Side-chain replacements in a nanobody designed against proteasome assembly chaperone 4

Target, proteasome assembly chaperone 4 from Clupeocephala: MNMENGACSGQSAVEAIGVHDFSEKLLEQVVHFHVMKLTGGFFLWVGASPVLSNLAVSMNSKFDSMPLSTLVLGDSSDTTPNSLAQRLTKKTKKQVFVSYNLPVTDSNLTLLVENRIRKEMELHPDKF

Starting nanobody, numbered sequentially rather than by an antibody scheme: QVQLVESGGGLVQPGGSLRLSCAASGINLILFIVGWYRQAPGKQRELVARSLLDIFTSYADSVKGRFTISRDNDKSTVYLQMNSLKPEDTAVYYCNILNLLAVLQGGAESWGQGTQVTVSS

Predicted complex (target, then binder):
């Protein structure tokens, strides 16, 4: 059951949210990326299956070269979603939400994931 | 302040089903994390199910395969379908919403007053 609008609601605020999906095989793992463009920011979900393990948010700080960030949900011992959100905010100057849903046992995978995100930002800057 | 009103709780036999509803005060929920928590007597409140952006969900291990969270963003309503209920599911169930755009500013979170679910023969 999804949000099918009626005849009177063809142009709602929901239509202002842009969606961009892509995937890539990184090492031996197919990684899916879901981007949702928001006013003044974007949401990024990364994973292999549609699980919601965590969510971090980051935004610029007036007083610190490193953006402010907090973990909205997930295990506080896992710093990957915070760190990725902060680096993307620093690059884009936008409020960034990150959900990172891949095993953290392979630091090479994490680096490849970030590089692939940065490549997509260069190819489709209007989607972020 | 968003007001949340839960409904649909009650007494049910083991193996039965209930559908909980949570009505929010006429706001669109697309940019909210929505969820259900429960608290049994003498225990800490625990997450049952959570939904983000109509796509991403997470469930407590004890309810996976039996419970399904859903929402209607335009009707400002969150649902929890509970199937194959067990006595261990007996608790007060609370609806929770979190405004993503206000999470760093404080005051982003709202809770309902809860609805009782009792599973007993």
């Amino acid at each position: 059951m999804n949000m099918e609008n009626g005849a009177c609601s063809g142009q709602s605020a929901v239509e202002a949210i842009g969606v961009h999906d892509f995937s890539e095989k990184l090492l031996e793992q197919v990684v899916h990326f879901h981007v949702m463009k928001l006013t003044g920011g974007f949401f990024l979900w990364v994973g292999a299956s549609p699980v919601l393990s965590n969510l971090a948010v980051s935004m610029n700080s007036k007083f610190d070269s490193m953006p402010l960030s907090t973990l909205v949900l997930g295990d506080s011992s896992d710093t990957t979603p915070n760190s990725l959100a902060q680096r993307l905010t620093k690059k884009t100057k936008k409020q960034v939400f990150v959900s990172y849903n891949l095993p953290v046992t392979d630091s090479n995978l994490t680096l490849l994931v970030e590089n692939r995100i940065r490549k997509e930002m260069e190819l489709h800057p209007d989607k972020f | 302040q968003v007001q949340l009103v839960e409904s649909g709780g009650g007494l049910v036999q083991p193996g039965g089903s209930l559908r909980l509803s949570c009505a929010a005060s006429g706001i669109n929920l697309i940019l909210f994390i929505v969820g259900w928590y429960r608290q049994a007597p003498g225990k800490q409140r625990e997450l049952v199910a959570r939904s983000l952006l109509d796509i991403f969900t997470s469930y407590a291990d004890s309810v996976k395969g039996r419970f399904t969270i859903s929402r209607d963003n335009d009707k400002s309503t969150v649902y929890l379908q509970m199937n194959s209920l067990k006595p261990e599911d007996t608790a007060v169930y609370y609806c929770n919403i979190l405004n993503l755009l206000a999470v760093l500013q404080g005051g982003a979170e709202s809770w309902g007053q809860g609805t009782q679910v009792t599973v007993s023969s």

All structures and effects on binding were predicted computationally, and none was measured.

1. Once L52Y was introduced, the nanobody was predicted to bind more weakly, and the starting design remained the baseline. Its Leu52, in CDR2, had packed against target Phe43 and Leu52. The mutant could not be placed reliably on the target, so a poor fit of the larger, more polar tyrosine could only be inferred.

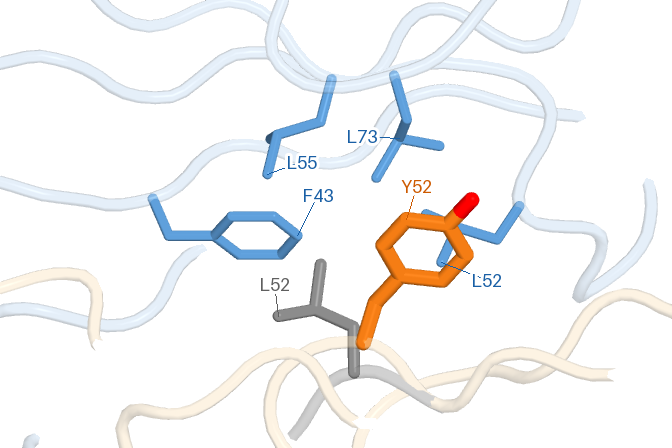
L52Y superposed on the baseline pose, with the old side chain in gray, the new one in orange and target Phe43, Leu52, Leu55 and Leu73 in blue. Dashes in these pictures mark polar contacts in a single prediction; the discussion ignores those that don't recur across predictions.

2. Predicted affinity for F56L with L100N was compromised. Binder Phe56 (CDR2) had lain against target His34, Phe43, Trp45 and Leu52, and binder Leu100 (CDR3) against target Phe97. No dependable binding mode emerged. Either losing the aromatic ring or putting an amide at a hydrophobic contact could have been responsible.

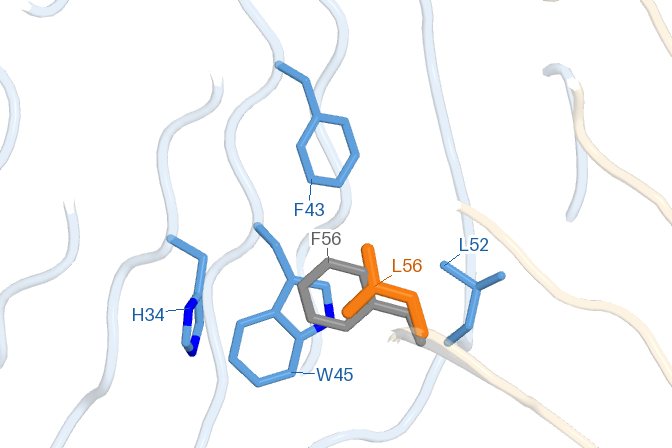
F56L superposed on the baseline pose, with target His34, Phe43, Trp45 and Leu52.

3. F32K left the modelled hold on the target tighter, and this mutant became the baseline. Neither side chain at this CDR1 position touched the target consistently, suggesting an indirect effect. Binder Leu31 gained contact with target Leu38, while target Leu52 gained packing from binder Ile33 and a hydrogen bond to its backbone from binder Arg50. Binder Leu53 lost contact with target Phe43.

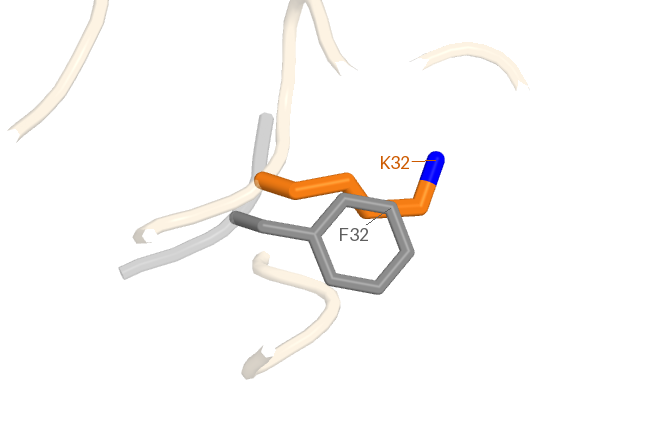
F32K, with no target residue near enough to be drawn.

4. Under L104F, computed affinity went up, and the replacement was kept. In the baseline, CDR3 Leu104 had touched target Val57 and Met59. Phenylalanine retained these and also reached Ser58, Leu68 and Thr70, probably because its broad ring covered more of the strand surface. Binder Leu53 and Phe56 gained packing with target Phe43, although binder Leu31 and Ile33 lost target Met36 and Leu52, respectively.

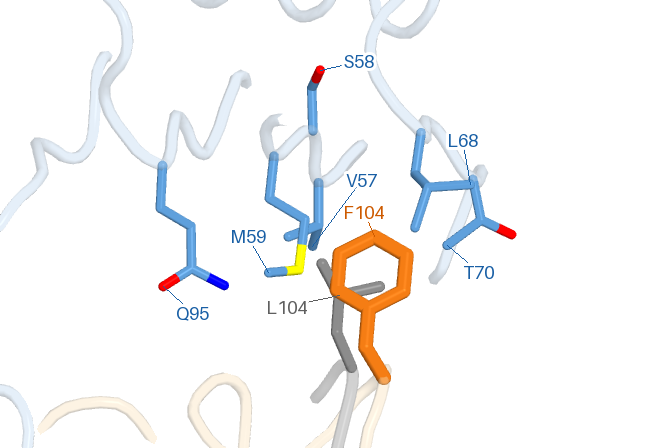
L104F with target Val57, Ser58, Met59, Leu68 and Thr70.

5. The binder was modified through I55P, and its predicted affinity fell sharply. CDR2 Ile55 had only grazed target His34 and Pro50. Proline packed against that Pro50, and binder Ile33 gained target Leu55, but the main-chain hydrogen bond between binder Thr57 and target Pro50 disappeared. The rigid ring may have distorted the loop that supported this pairing.

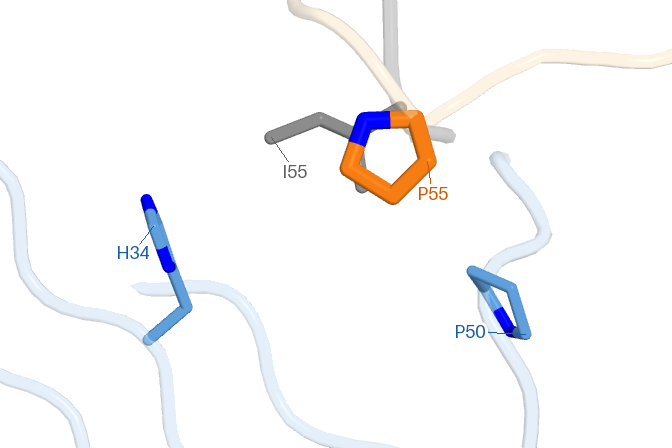
I55P with target His34 and Pro50.

6. Once I30D and L52A were introduced, the nanobody became a much weaker binder in the prediction, with no well-defined placement. Binder Ile30 had lacked a stable contact, whereas binder Leu52 had rested on target Phe43 and Leu52. Alanine plausibly left this hydrophobic site underfilled, although a cost from the new CDR1 charge could not be excluded.

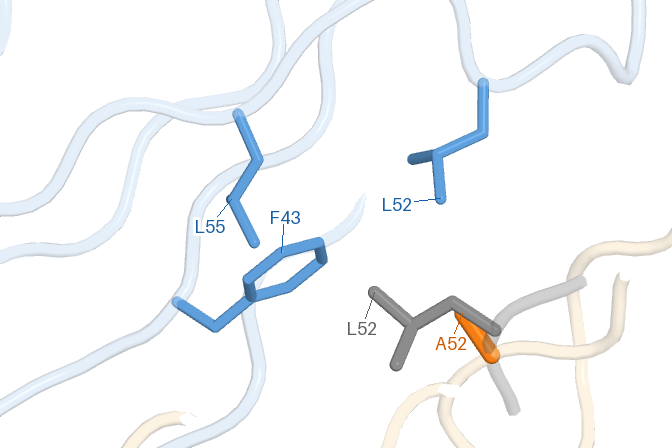
L52A with target Phe43, Leu52 and Leu55.

7. Predicted affinity for S58E with L98I was improved, and both entered the baseline. CDR2 Ser58 had hydrogen-bonded to the backbone of target Leu52, whereas glutamate merely brushed target Leu52 and Ser53. In CDR3, Ile98 packed against target Val72 as leucine had. These contacts did not explain the gain, and neither replacement could be credited alone.

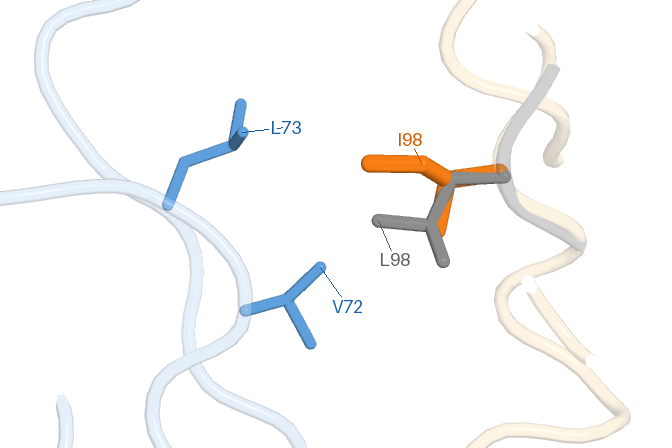
L98I with target Val72 and Leu73.

8. L101S left the computed hold on the target far looser than that of the baseline. CDR3 Leu101 had packed against target Val14 and Phe97, but serine made no persistent contact. The small, polar side chain presumably left this nonpolar patch uncovered, and new packing between binder Val103 and target Val57 did not compensate.

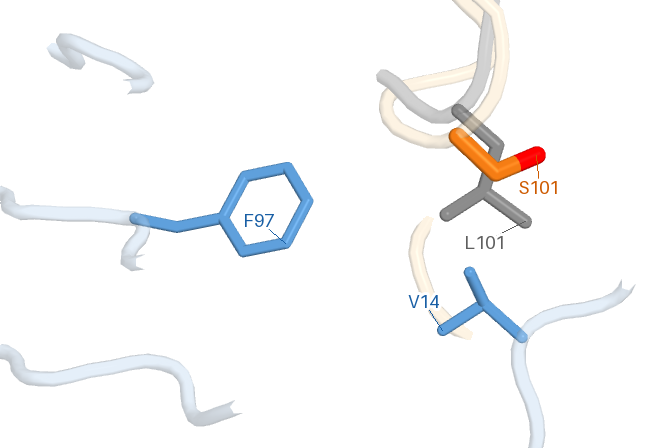
L101S with target Val14 and Phe97.

9. Under I30F, expected affinity went up, and the mutant became the baseline. Whereas CDR1 Ile30 had not engaged the target steadily, phenylalanine reached target Val14, Glu15, Ala16, Met36 and Leu38. The ring appeared to extend the interface over a mostly nonpolar area spanning loop and strand residues. Binder Glu58 also gained packing against target Leu52.

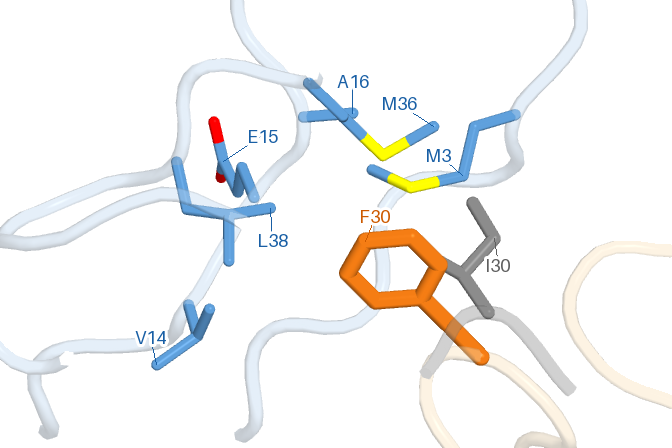
I30F with target Val14, Glu15, Ala16, Met36 and Leu38.

10. CDR2 was modified through L53V and F56T, and modelled affinity fell steeply. Binder Leu53 had contacted target Met36 and Phe43, and binder Phe56 had covered target His34, Phe43, Trp45, Pro50 and Leu52. The mutant's placement was uncertain. The shorter, β-branched side chains were probably unable, as a pair, to fill this aromatic-rich site.

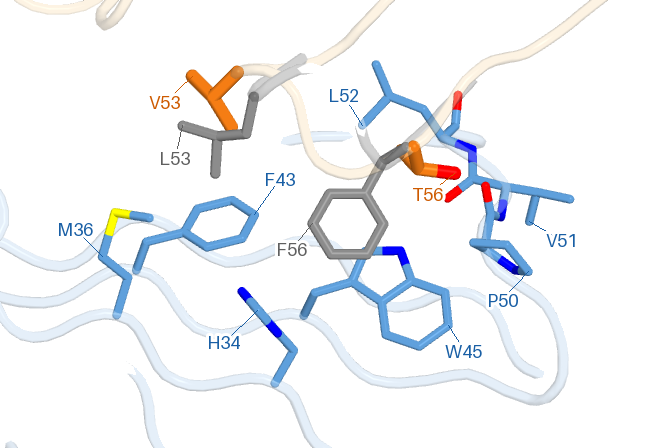
L53V and F56T superposed on the baseline pose, with target His34, Met36, Phe43, Trp45, Pro50 and Leu52.

11. Once L53Y and A102K were introduced, predicted binding became weaker. Binder Tyr53 kept leucine's contacts with target Met36 and Phe43, and CDR3 position 102 had no regular partner before or after. Binder Glu58 lost its packing against target Leu52. Tyrosine may have suited the nonpolar site less well, but the contacts did not establish a cause.

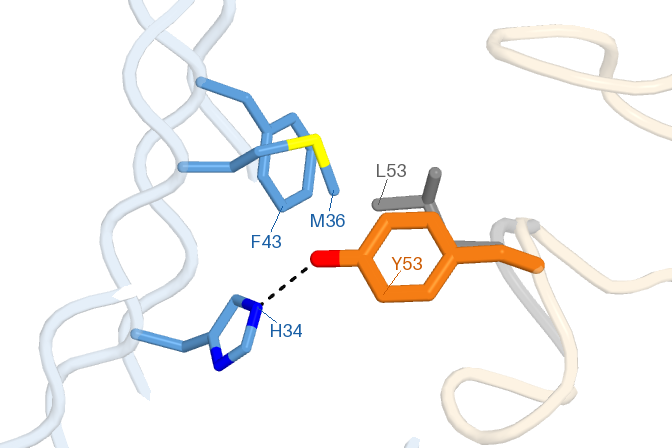
L53Y with target His34, Met36 and Phe43.

12. Computed affinity for N28S with F30W was severely compromised. Binder position 28 made no lasting contact in either form. Binder Trp30 retained target Met36 and Leu38 but lost Val14, Glu15 and Ala16, and binder Leu101 also lost target Val14. The bulkier indole may have been incompatible with packing against that target loop, although its effect was not isolated.

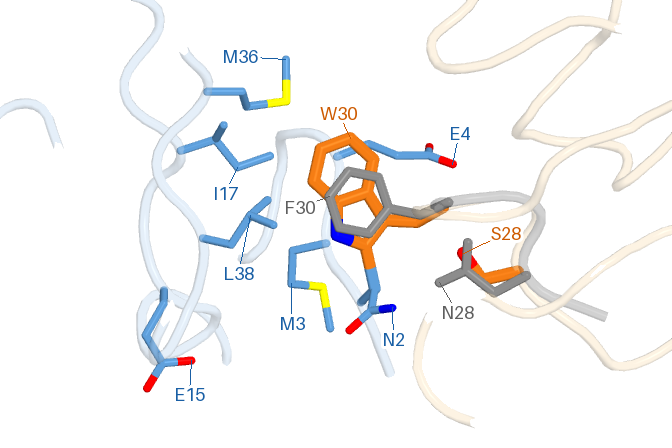
N28S and F30W with target residues including Glu15, Ile17, Met36 and Leu38.

13. T57A with V103H left the predicted hold much looser, and the complex could not be modelled with confidence. Binder Thr57 had formed main-chain hydrogen bonds with target Pro50 and Leu52, and CDR3 Val103 had packed against target Val72. Alanine could in principle have kept those bonds, but may have favored an extended backbone less. The larger, polar histidine may also have fitted poorly against the target valine.

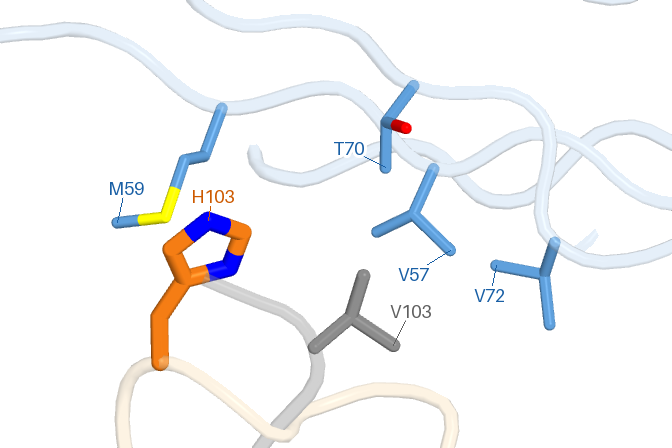
V103H superposed on the baseline pose, with target Val57, Met59, Thr70 and Val72.

14. Under D54P and I55E, modelled affinity went down markedly. Binder position 54 still lacked a stable contact, and binder Glu55 only skimmed target Pro50 and Val51, much as isoleucine had skimmed His34 and Pro50. The losses fell on their neighbors: binder Leu52, Leu53 and Phe56 no longer packed against target Leu52, Phe43 and Pro50, respectively. This suggested a change in the shape of CDR2.

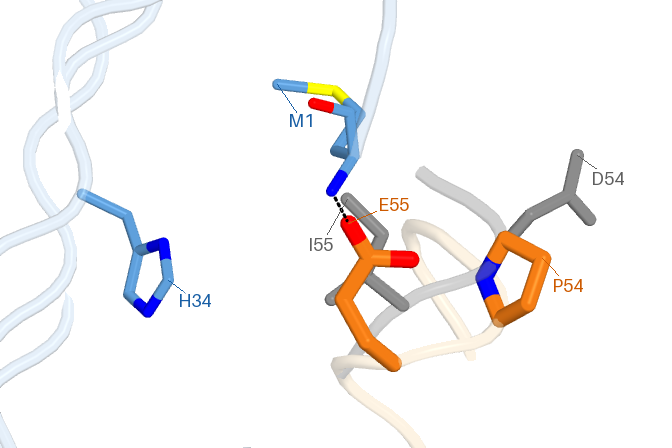
D54P and I55E with target Met1 and His34.

15. The binder was modified through E58S and A102K, its predicted affinity rose, and both were carried forward. Restored Ser58 exchanged glutamate's packing against target Leu52 for a hydrogen bond to that residue's backbone, and binder Arg50 gained packing on the same leucine. Binder Lys102, like alanine, had no consistent partner. The recovered bond was a plausible contributor, but serine was not tested alone, and its earlier removal alongside L98I had also accompanied a gain.

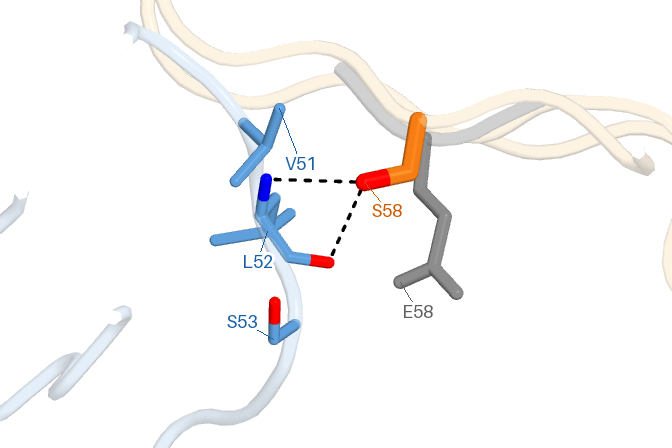
E58S with target Val51, Leu52 and Ser53.

16. Once F104W was introduced, the nanobody was expected to bind more weakly than the baseline, so Phe104 was retained. Both CDR3 side chains contacted target Val57, Ser58, Met59, Leu68, Ser69 and Thr70. The larger ring thus reached no new partner, and the contacts left the decline unexplained.

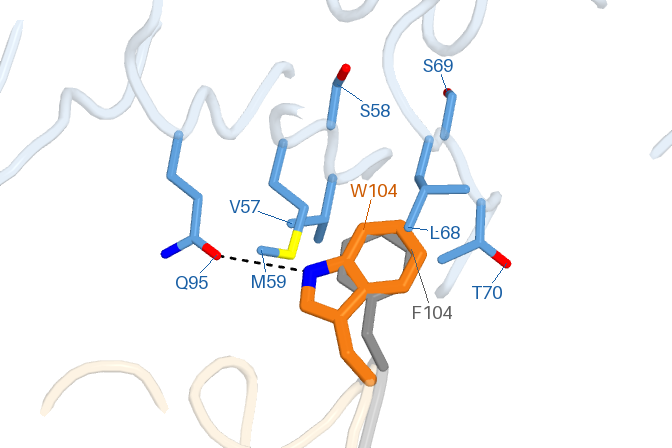
F104W with target Val57, Ser58, Met59, Leu68, Ser69 and Thr70.

The best design was mutant 15, which differed from the start by I30F, F32K, L98I, A102K and L104F. Its interface was modelled confidently, and its predicted binding was far better than that of the starting nanobody.

Final sequence: QVQLVESGGGLVQPGGSLRLSCAASGINLFLKIVGWYRQAPGKQRELVARSLLDIFTSYADSVKGRFTISRDNDKSTVYLQMNSLKPEDTAVYYCNIINLLKVFQGGAESWGQGTQVTVSS

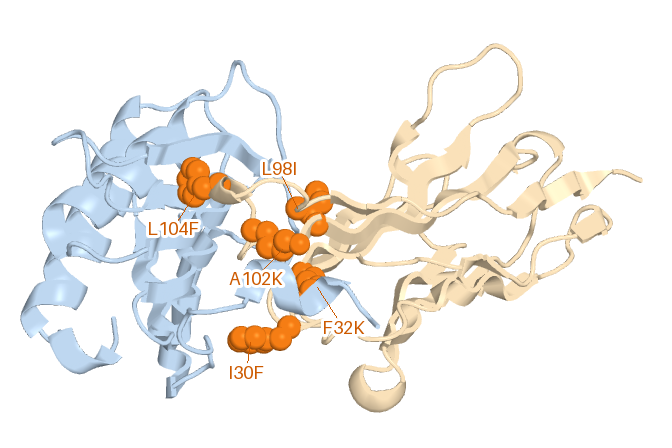
The final complex, with the target in pale blue, the binder in pale orange and side chains that differ from the start as orange spheres.

Overall, the predictions favored a binder that covered the target's hydrophobic strands and adjoining loops with closely fitted nonpolar side chains. Phenylalanine was preferred at binder position 30, against target Ala16, Met36 and Leu38, and at position 104, against target Val57, Met59 and Leu68. In CDR2, Leu52, Leu53 and Phe56 carried the interface around target Phe43. In CDR3, the aliphatic Ile98, Leu100 and Val103 converged on target Val72, while binder Leu101 reached target Val14. Polar contacts ran to the backbone of the target's Pro50–Ser53 loop, from the binder's Arg50 and Ser58 side chains and Thr57 main chain. Lysine was favored over phenylalanine at binder position 32 despite lacking a steady contact.

The predictions disfavored tyrosine at binder position 52, proline at 55, serine at 101 and tryptophan at 104. Paired replacements argued less conclusively against tryptophan at 30, tyrosine at 53, smaller residues at 52, 53, 56 or 57, polar residues at 100 or 103, and Pro54 with Glu55. Added bulk was favored at the interface where it reached new target surface while preserving the packing and backbone pairing of CDR2.